Biochemist: The target is antibiotic biosynthesis monooxygenase from Rhodobacterales.

Target sequence: MIIRIFQVLVRPGKESAFSDFFHRTAIPLMRGTDGIISVLPGAARPESPREFSFVMVWKDIDALKRFAGEDYQNPHIDPAEAELVQSRSIKHYDLVQNTTHGKGFESTESL

Starting minibinder: QEISEDSPEMRRARRIARRLARRLRSKEPIKVRSHEGRLYFQFPVGEDGDEFAIPFNQIMAAEKALLAQ

The predicted pose of the binder on its target:
């Protein structure tokens, strides 16, 4: 399984508008995505009000490639976003299996 | 660029964009644009003309869940 961490830093003054988009559009899209095992949407905290994230667990590399393409590590910058998005970060890790703690999350329903 | 405005890919993408806009109750249209040979769905963010671009592949991976209802 593959951990994907997506982070976006929005430009100053865009926080509220992006927060609305994040909750109404981005979260539903990610929860509906085929091949996702788990998604943890990260809305901005008061100490970092311009930063939003998704922490995702993907079934396998093929599911991730169907979602993000063969160049899944490339964030792809679209010029139309320049007035909204200051920067973004994408990181990937292999999920290390944990056998010592109880089950934390259930994937029985998409939100 | 390479993707024609009359292409089957563009027409399909625009149909999906209209369905998404209705599902999400978007006040502004979701546009489809091509850039460097890739299709993007341009989601309106706020009311000042800002847009967030999501690649076609990402939308297609989510289509079933969002448009099944």
């Amino acid at each position: 399984m593959i951990i994907r961490i997506f982070q976006v830093l929005v430009r100053p003054g865009k926080e509220s508008a992006f927060s609305d988009f994040f909750h109404r559009t981005a979260i539903p899209l990610m929860r509906g995505t085929d091949g996702i095992i788990s998604v943890l949407p990260g809305a901005a905290r008061p100490e970092s009000p311009r930063e939003f994230s998704f922490v995702m667990v993907w079934k396998d590399i093929d599911a991730l490639k169907r979602f993000a393409g063969e160049d899944y590590q490339n964030p792809h910058i679209d010029p139309a976003e320049a007035e909204l998005v200051q920067s973004r970060s994408i990181k990937h890790y292999d999920l290390v299996q944990n056998t010592t703690h109880g089950k934390g999350f259930e994937s029985t329903e998409s939100l | 660029q390479e993707i024609s405005e009359d292409s089957p890919e563009m027409r399909r993408a625009r149909r999906i964009a209209r369905r998404l806009a209705r599902r999400l109750r978007s006040k502004e249209p979701i546009k489809v644009r091509s850039h460097e040979g890739r299709l993007y769905f341009q989601f309106p963010v706020g009311e000042d003309g800002d847009e967030f671009a999501i690649p076609f592949n990402q939308i297609m991976a989510a289509e079933k869940a969002l448009l099944a209802q």

Structural biologist: All structures and outcomes here are computed predictions, with none confirmed by experiment.

Biochemist: Does the binder mutation R38→E enhance affinity over the starting design?

Structural biologist: No, predicted affinity is comparable, so arginine stays. On the binder's second strand, R38 forms a salt bridge with target D71 and a hydrogen bond with target H76. Glutamate finds no lasting partner, but a new salt bridge between binder R33 and target D78 may compensate.

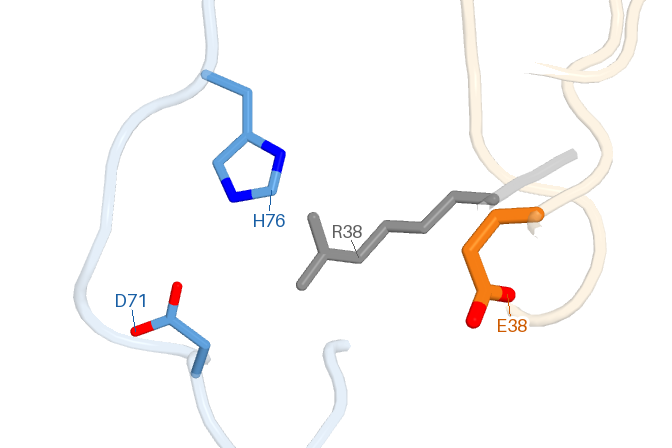
R38→E near target D71 and H76, with the old side chain gray, the new one orange and target residues blue. Throughout, dashed lines are the polar contacts of just the one model drawn; only those that persist from model to model count as bonds in the text.

Biochemist: Is D50→E with I59→Y an upgrade over the best design so far?

Structural biologist: No, it's a large predicted downgrade, and both are dropped. The binder's loop residue D50 forms a salt bridge with target K14, while I59, in its second helix, rests on target L29. The variant has no reliable placement, so its contacts can't tell us which larger side chain is responsible.

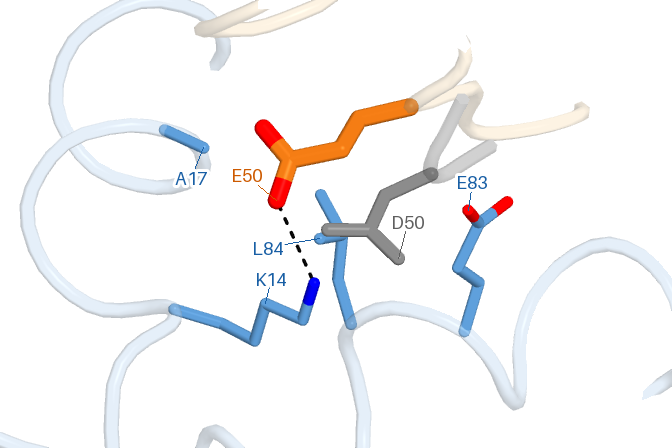
D50→E beside target K14, A17, E83 and L84.

Biochemist: Does V45→G favour binding or disfavour it?

Structural biologist: It strongly disfavours predicted binding, so valine stays. This loop residue packs against target A17, F21 and L84. With glycine the complex becomes uncertain, plausibly because the loop loses a hydrophobic anchor and gains flexibility.

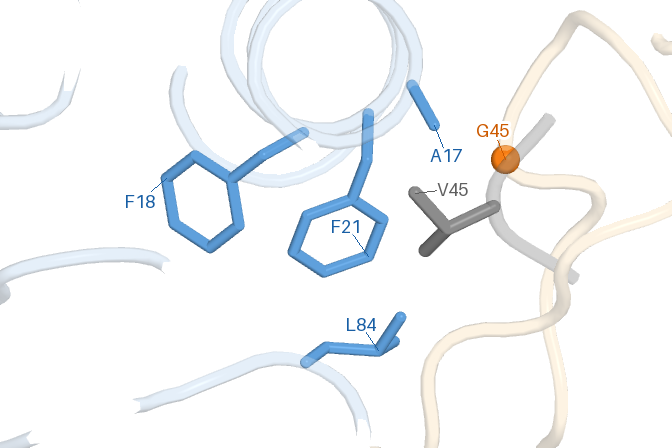
V45→G with target A17, F18, F21 and L84.

Biochemist: What's the binding outcome of A53→L with L66→V?

Structural biologist: A predicted improvement, and both carry forward. On the third strand, L53 keeps alanine's contacts with target D78 and E81, including a backbone hydrogen bond to E81. In the second helix, V66 gives up leucine's packing on target P28 and L29. The benefit may arise elsewhere: binder R33 pairs with target D78, and binder V45 and D50 reach target F18 and L84, respectively. Neither mutation can be credited alone.

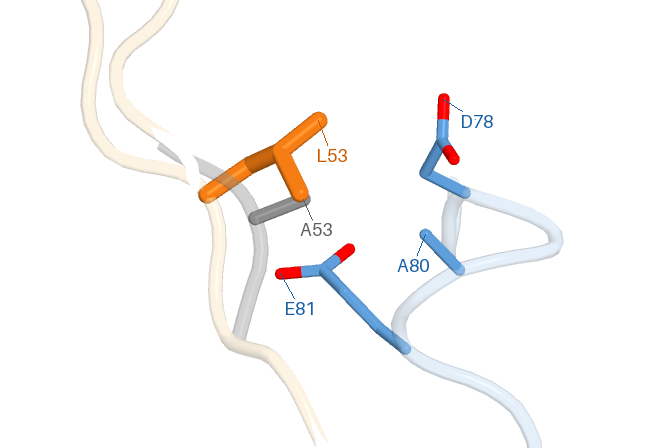
A53→L alongside target D78, A80 and E81.

Biochemist: Does L24→F enhance affinity over that new design?

Structural biologist: Yes, predicted affinity is greatly enhanced, and F24 is kept. In the binder's first helix, leucine reaches only target T25, whereas phenylalanine spans target R24, T25, P28 and L29. Its broad, flat ring probably covers this helical surface better. Binder V66 also meets target L29, and binder A61 gains a backbone hydrogen bond with target D34.

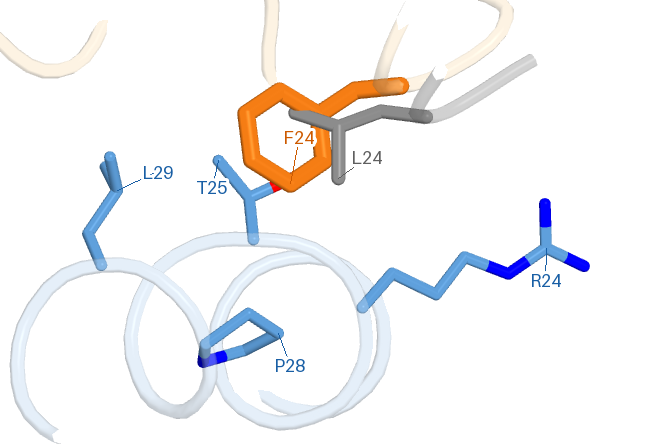
Binder L24→F against target R24, T25, P28 and L29.

Biochemist: Is F43→L with Q58→E an upgrade?

Structural biologist: No, the prediction is a steep downgrade, so neither stays. F43, on the second strand, lies against target F21 and T25, and Q58, in the second helix, against target F67. Losing a ring or placing charge beside a nonpolar group could hurt, but the variant's arrangement is too uncertain to say.

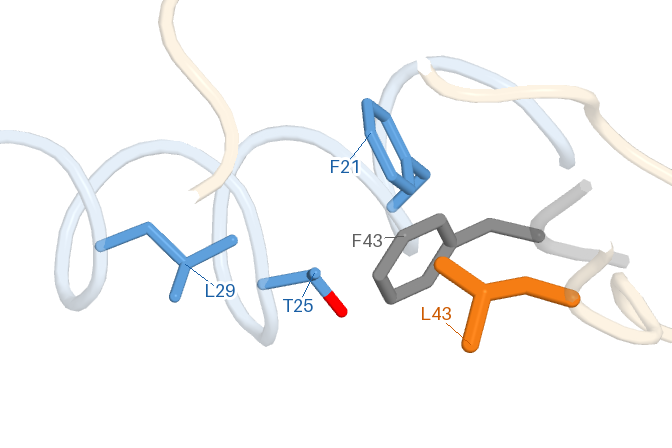
F43→L near target F21, T25 and L29.

Biochemist: Does F24→A with E51→S favour binding or disfavour it?

Structural biologist: It heavily disfavours modelled binding and is discarded. Alanine loses the ring's whole patch on target R24, T25, P28 and L29. On the third strand, S51 settles against target A80, which glutamate only grazed. The missing ring is the likelier cause, though this trial doesn't isolate it.

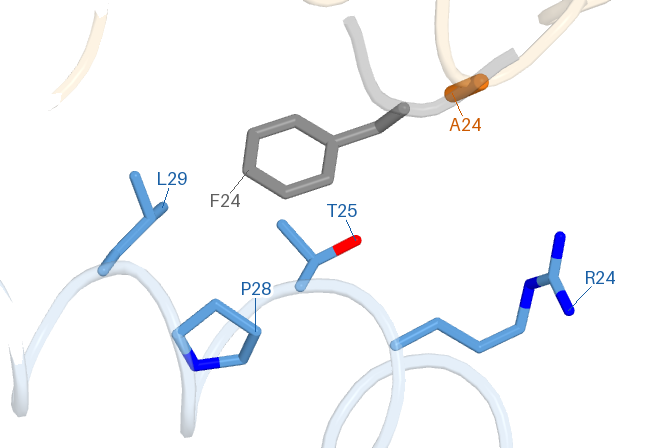
Binder F24→A facing target R24, T25, P28 and L29.

Biochemist: What's the outcome of R38→Q with I59→L?

Structural biologist: A reduction in predicted binding, so both revert. Q38 trades arginine's links to target D71 and H76 for a hydrogen bond to the backbone of target G69. L59 loses isoleucine's contact with target L29, suggesting that branching matters even between similarly hydrophobic residues. Either loss could contribute.

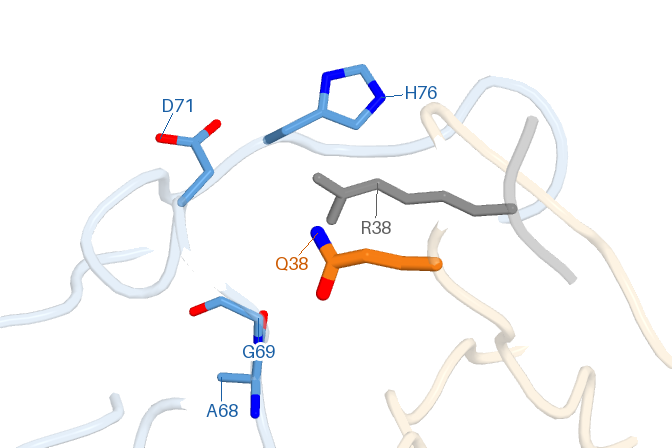
R38→Q among target A68, G69, D71 and H76.

Biochemist: Does D50→E with Q58→Y enhance affinity?

Structural biologist: No, computed affinity is sharply diminished, and neither is kept. E50 preserves the salt bridge to target K14 and adds contact with target E83, while Y58 still touches target F67. Binder A62 loses target L29, but the contacts don't explain so large a drop.

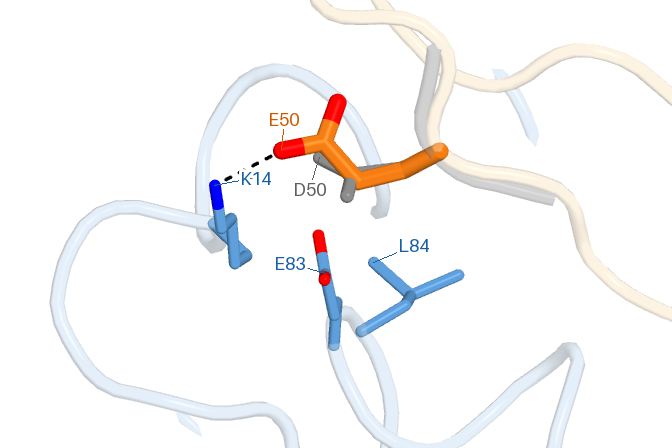
D50→E with target K14, E83 and L84.

Biochemist: Is F24→W with F43→Y an upgrade over the best design so far?

Structural biologist: No, it's a major predicted downgrade, so both phenylalanines stay. Despite its size, W24 touches only target T25, while Y43 retains target F21 and T25. Tryptophan may fit the helical patch poorly, although tyrosine's added hydroxyl could also carry a cost.

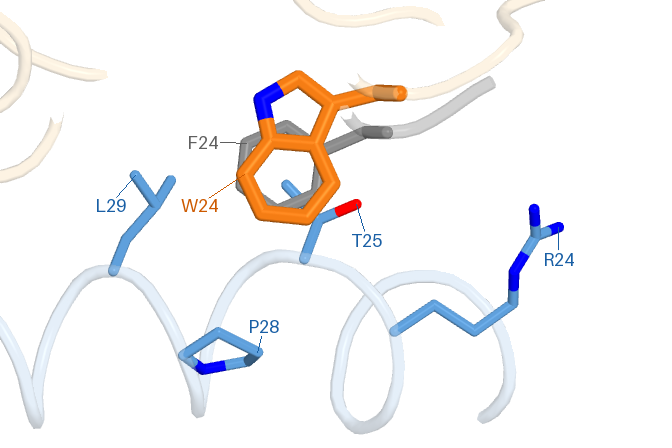
Binder F24→W beside target R24, T25, P28 and L29.

Biochemist: Does F24→L with A61→I favour binding?

Structural biologist: It's predicted to disfavour it strongly, and both are dropped. Leucine removes the ring covering the target helix. Isoleucine adds bulk where the binder's second helix makes its backbone hydrogen bond with target D34. Crowding is possible, but there's no dependable model of the complex to show it.

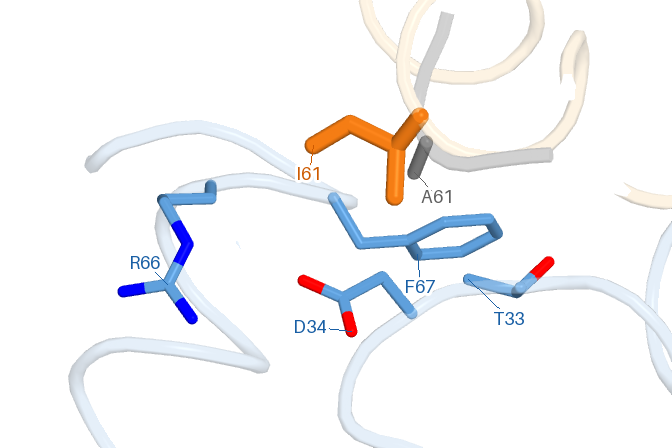
A61→I near target T33, D34, R66 and F67.

Biochemist: What's the binding outcome of D50→G with Q58→Y?

Structural biologist: A predicted reduction, so neither carries forward. Glycine loses the salt bridge to target K14, though binder D48 takes it over. Y58 spreads across target T33, R66 and F67, while binder A61 loses its bond to target D34. The wider tyrosine contact apparently doesn't offset the losses.

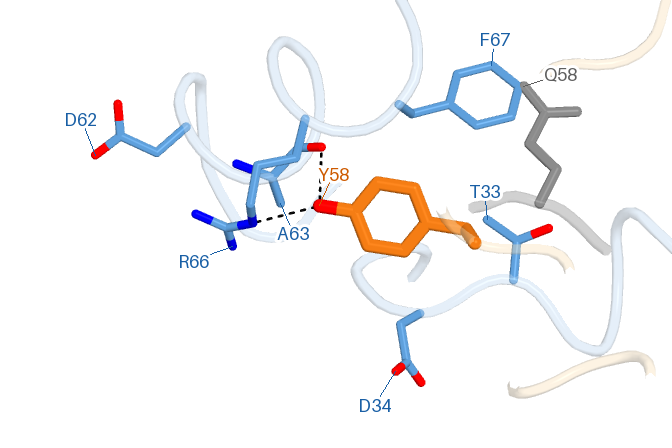
Q58→Y near target T33, D34, R66 and F67, with the old binder laid onto the new pose.

Biochemist: Does F43→M with L53→R show enhanced affinity?

Structural biologist: No, expected affinity is diminished, and both revert. M43 holds target F21 but loses T25. R53 keeps the backbone bond to target E81, loses target A80, and forms no salt bridge despite the nearby acids. Binder R33 also loses its bridge to target D78, perhaps because the arginines repel each other.

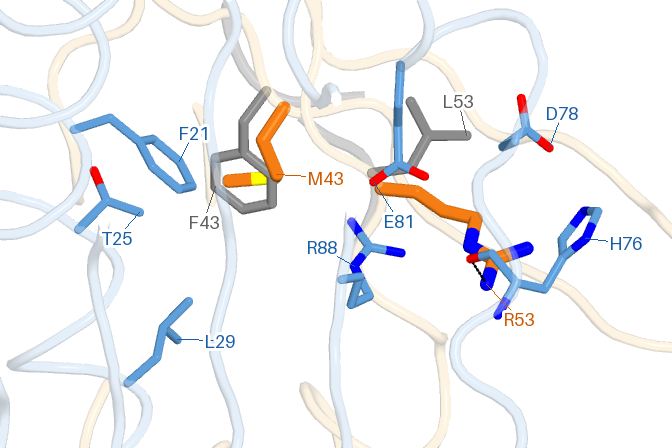
L53→R and F43→M with target F21, T25, D78 and E81.

Biochemist: Is N57→Y an upgrade?

Structural biologist: No, it's a downgrade in predicted binding, so asparagine stays. In the second helix, N57 only skims target R66 and F67. Tyrosine packs against target F67 and A68 and hydrogen-bonds to the latter's backbone. Those added contacts leave the decline unexplained.

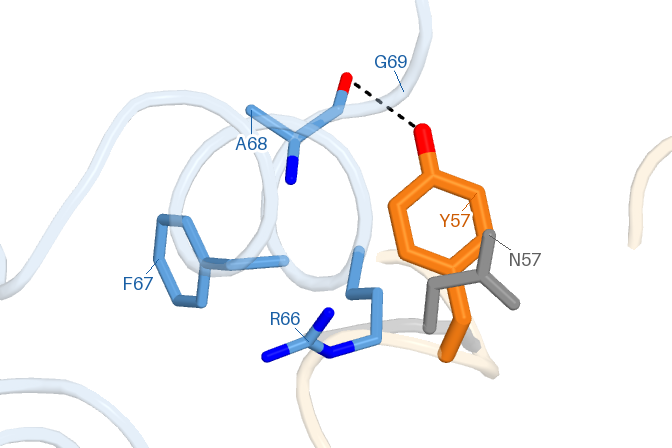
N57→Y alongside target R66, F67, A68 and G69.

Biochemist: Does Y40→E with F52→R favour binding or disfavour it?

Structural biologist: It greatly disfavours computed binding, and both are rejected. Y40, on the second strand, merely brushes target H76, but F52, on the third, nestles among target F18, F21, L84, V85 and R88. No trustworthy arrangement emerges. I suspect the positive charge suits that largely hydrophobic pocket poorly, though E40 may contribute.

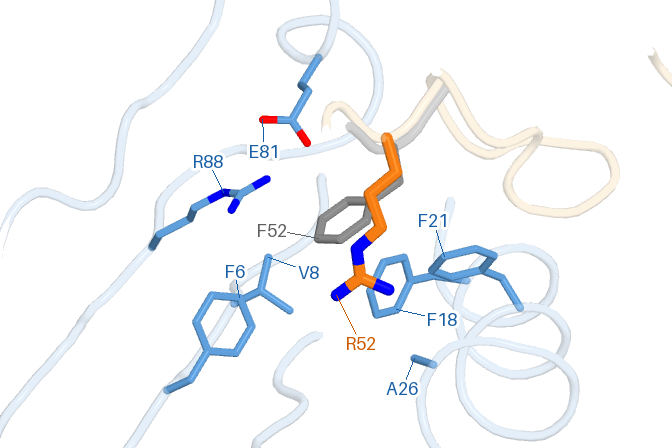
F52→R near target F6, F18, F21 and R88, with the variant laid onto the earlier design's pose.

Biochemist: What's the outcome of F24→L with Y40→R?

Structural biologist: A reduction in modelled binding, so neither is kept. Binder L24 makes a backbone hydrogen bond to target R24 and touches target T25, but misses P28 and L29. Binder R40 has no stable partner. Reduced coverage of the target helix again seems a likely cost.

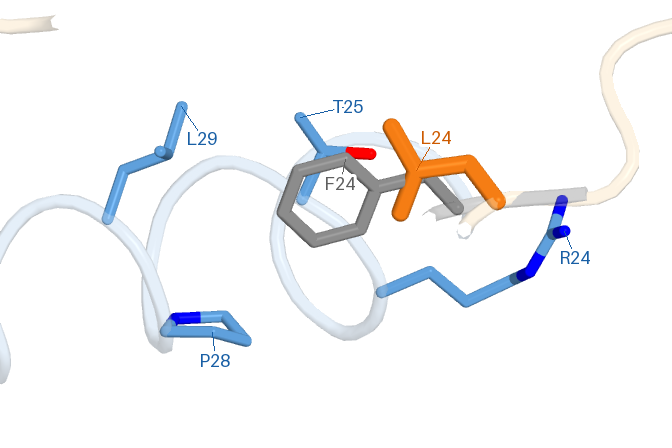
Binder F24→L with target R24, T25, P28 and L29.

Biochemist: Does F24→M with A62→E enhance affinity?

Structural biologist: No, predicted affinity is severely diminished, and both are dropped. Methionine replaces the rigid ring with a flexible chain, while glutamate puts charge where A62, in the second helix, touches the target's nonpolar L29. Either could hurt, but the variant can't be placed reliably.

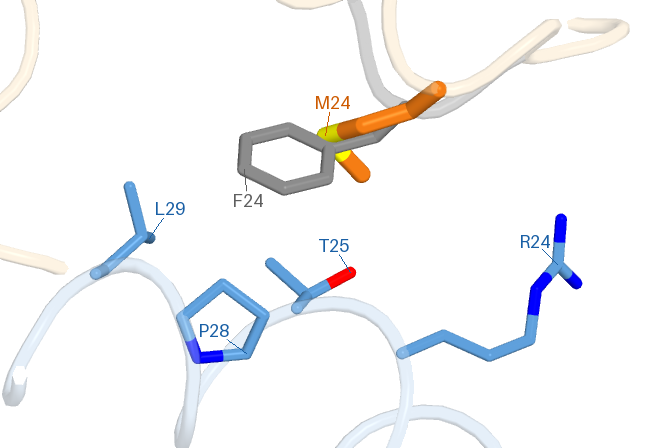
Binder F24→M near target R24, T25, P28 and L29.

Biochemist: Is K31→R with F52→Y an upgrade over the best design so far?

Structural biologist: Yes, it's a predicted upgrade, and both are kept. Y52 preserves the packing against target F18, F21, L84 and V85 and adds a hydrogen bond to target R88, presumably through its hydroxyl. Position 31, on the first strand, makes no persistent target contact with either side chain. That points toward tyrosine, though the mutations aren't tested separately.

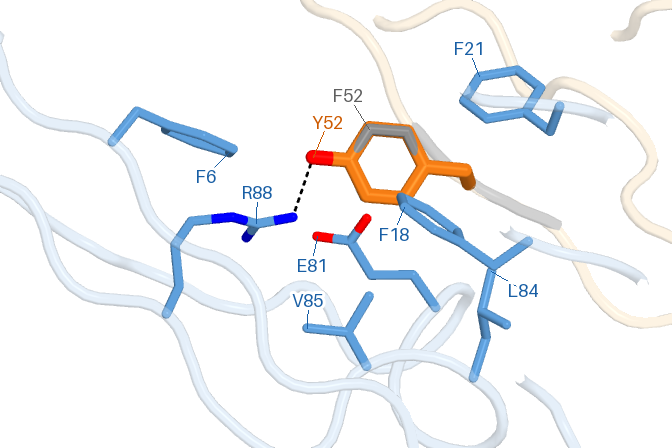
F52→Y among target F18, F21, L84, V85 and R88.

Biochemist: Which design is best overall?

Structural biologist: The one carrying L24→F, K31→R, F52→Y, A53→L and L66→V. It's predicted to bind far better than the start, with a confidently modelled interface.

Final sequence: QEISEDSPEMRRARRIARRLARRFRSKEPIRVRSHEGRLYFQFPVGEDGDEYLIPFNQIMAAEKAVLAQ

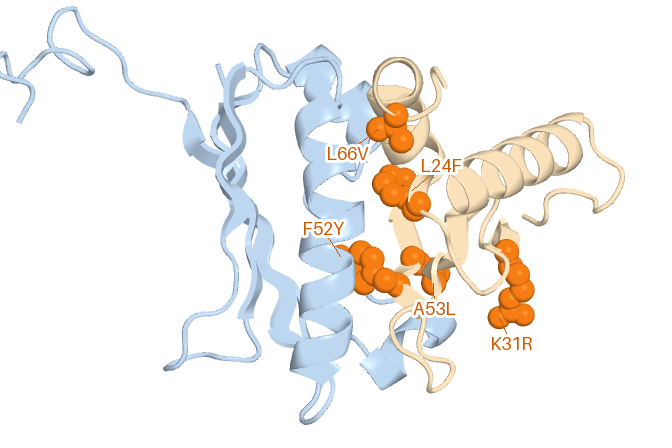
The whole final complex, with the target pale blue, the binder pale orange and side chains that differ from the start as orange spheres.

Biochemist: So what does this target want from a binder?

Structural biologist: The predictions favour well-fitted hydrophobic packing. Single mutations give the clearest support to phenylalanine at binder position 24, over target T25, P28 and L29, and valine at 45, against target A17, F21 and L84. Paired mutations suggest phenylalanine at 43, leucine at 53, and tyrosine at 52, which combines ring packing with a hydrogen bond to target R88.

Around that core, the favoured binder keeps salt bridges from D50, R33 and R38 to target K14, D78 and D71, respectively, though R38 appears replaceable. Its second helix keeps Q58 against target F67, I59 and A62 against target L29, and A61 backbone-bonded to target D34.

The predictions argue against glycine at binder position 45 and tyrosine at 57. Less directly, they also discourage either smaller or larger residues than phenylalanine at 24, arginine at 52, tyrosine at 58 and glutamate at 62. Extra contacts alone don't ensure better predicted binding.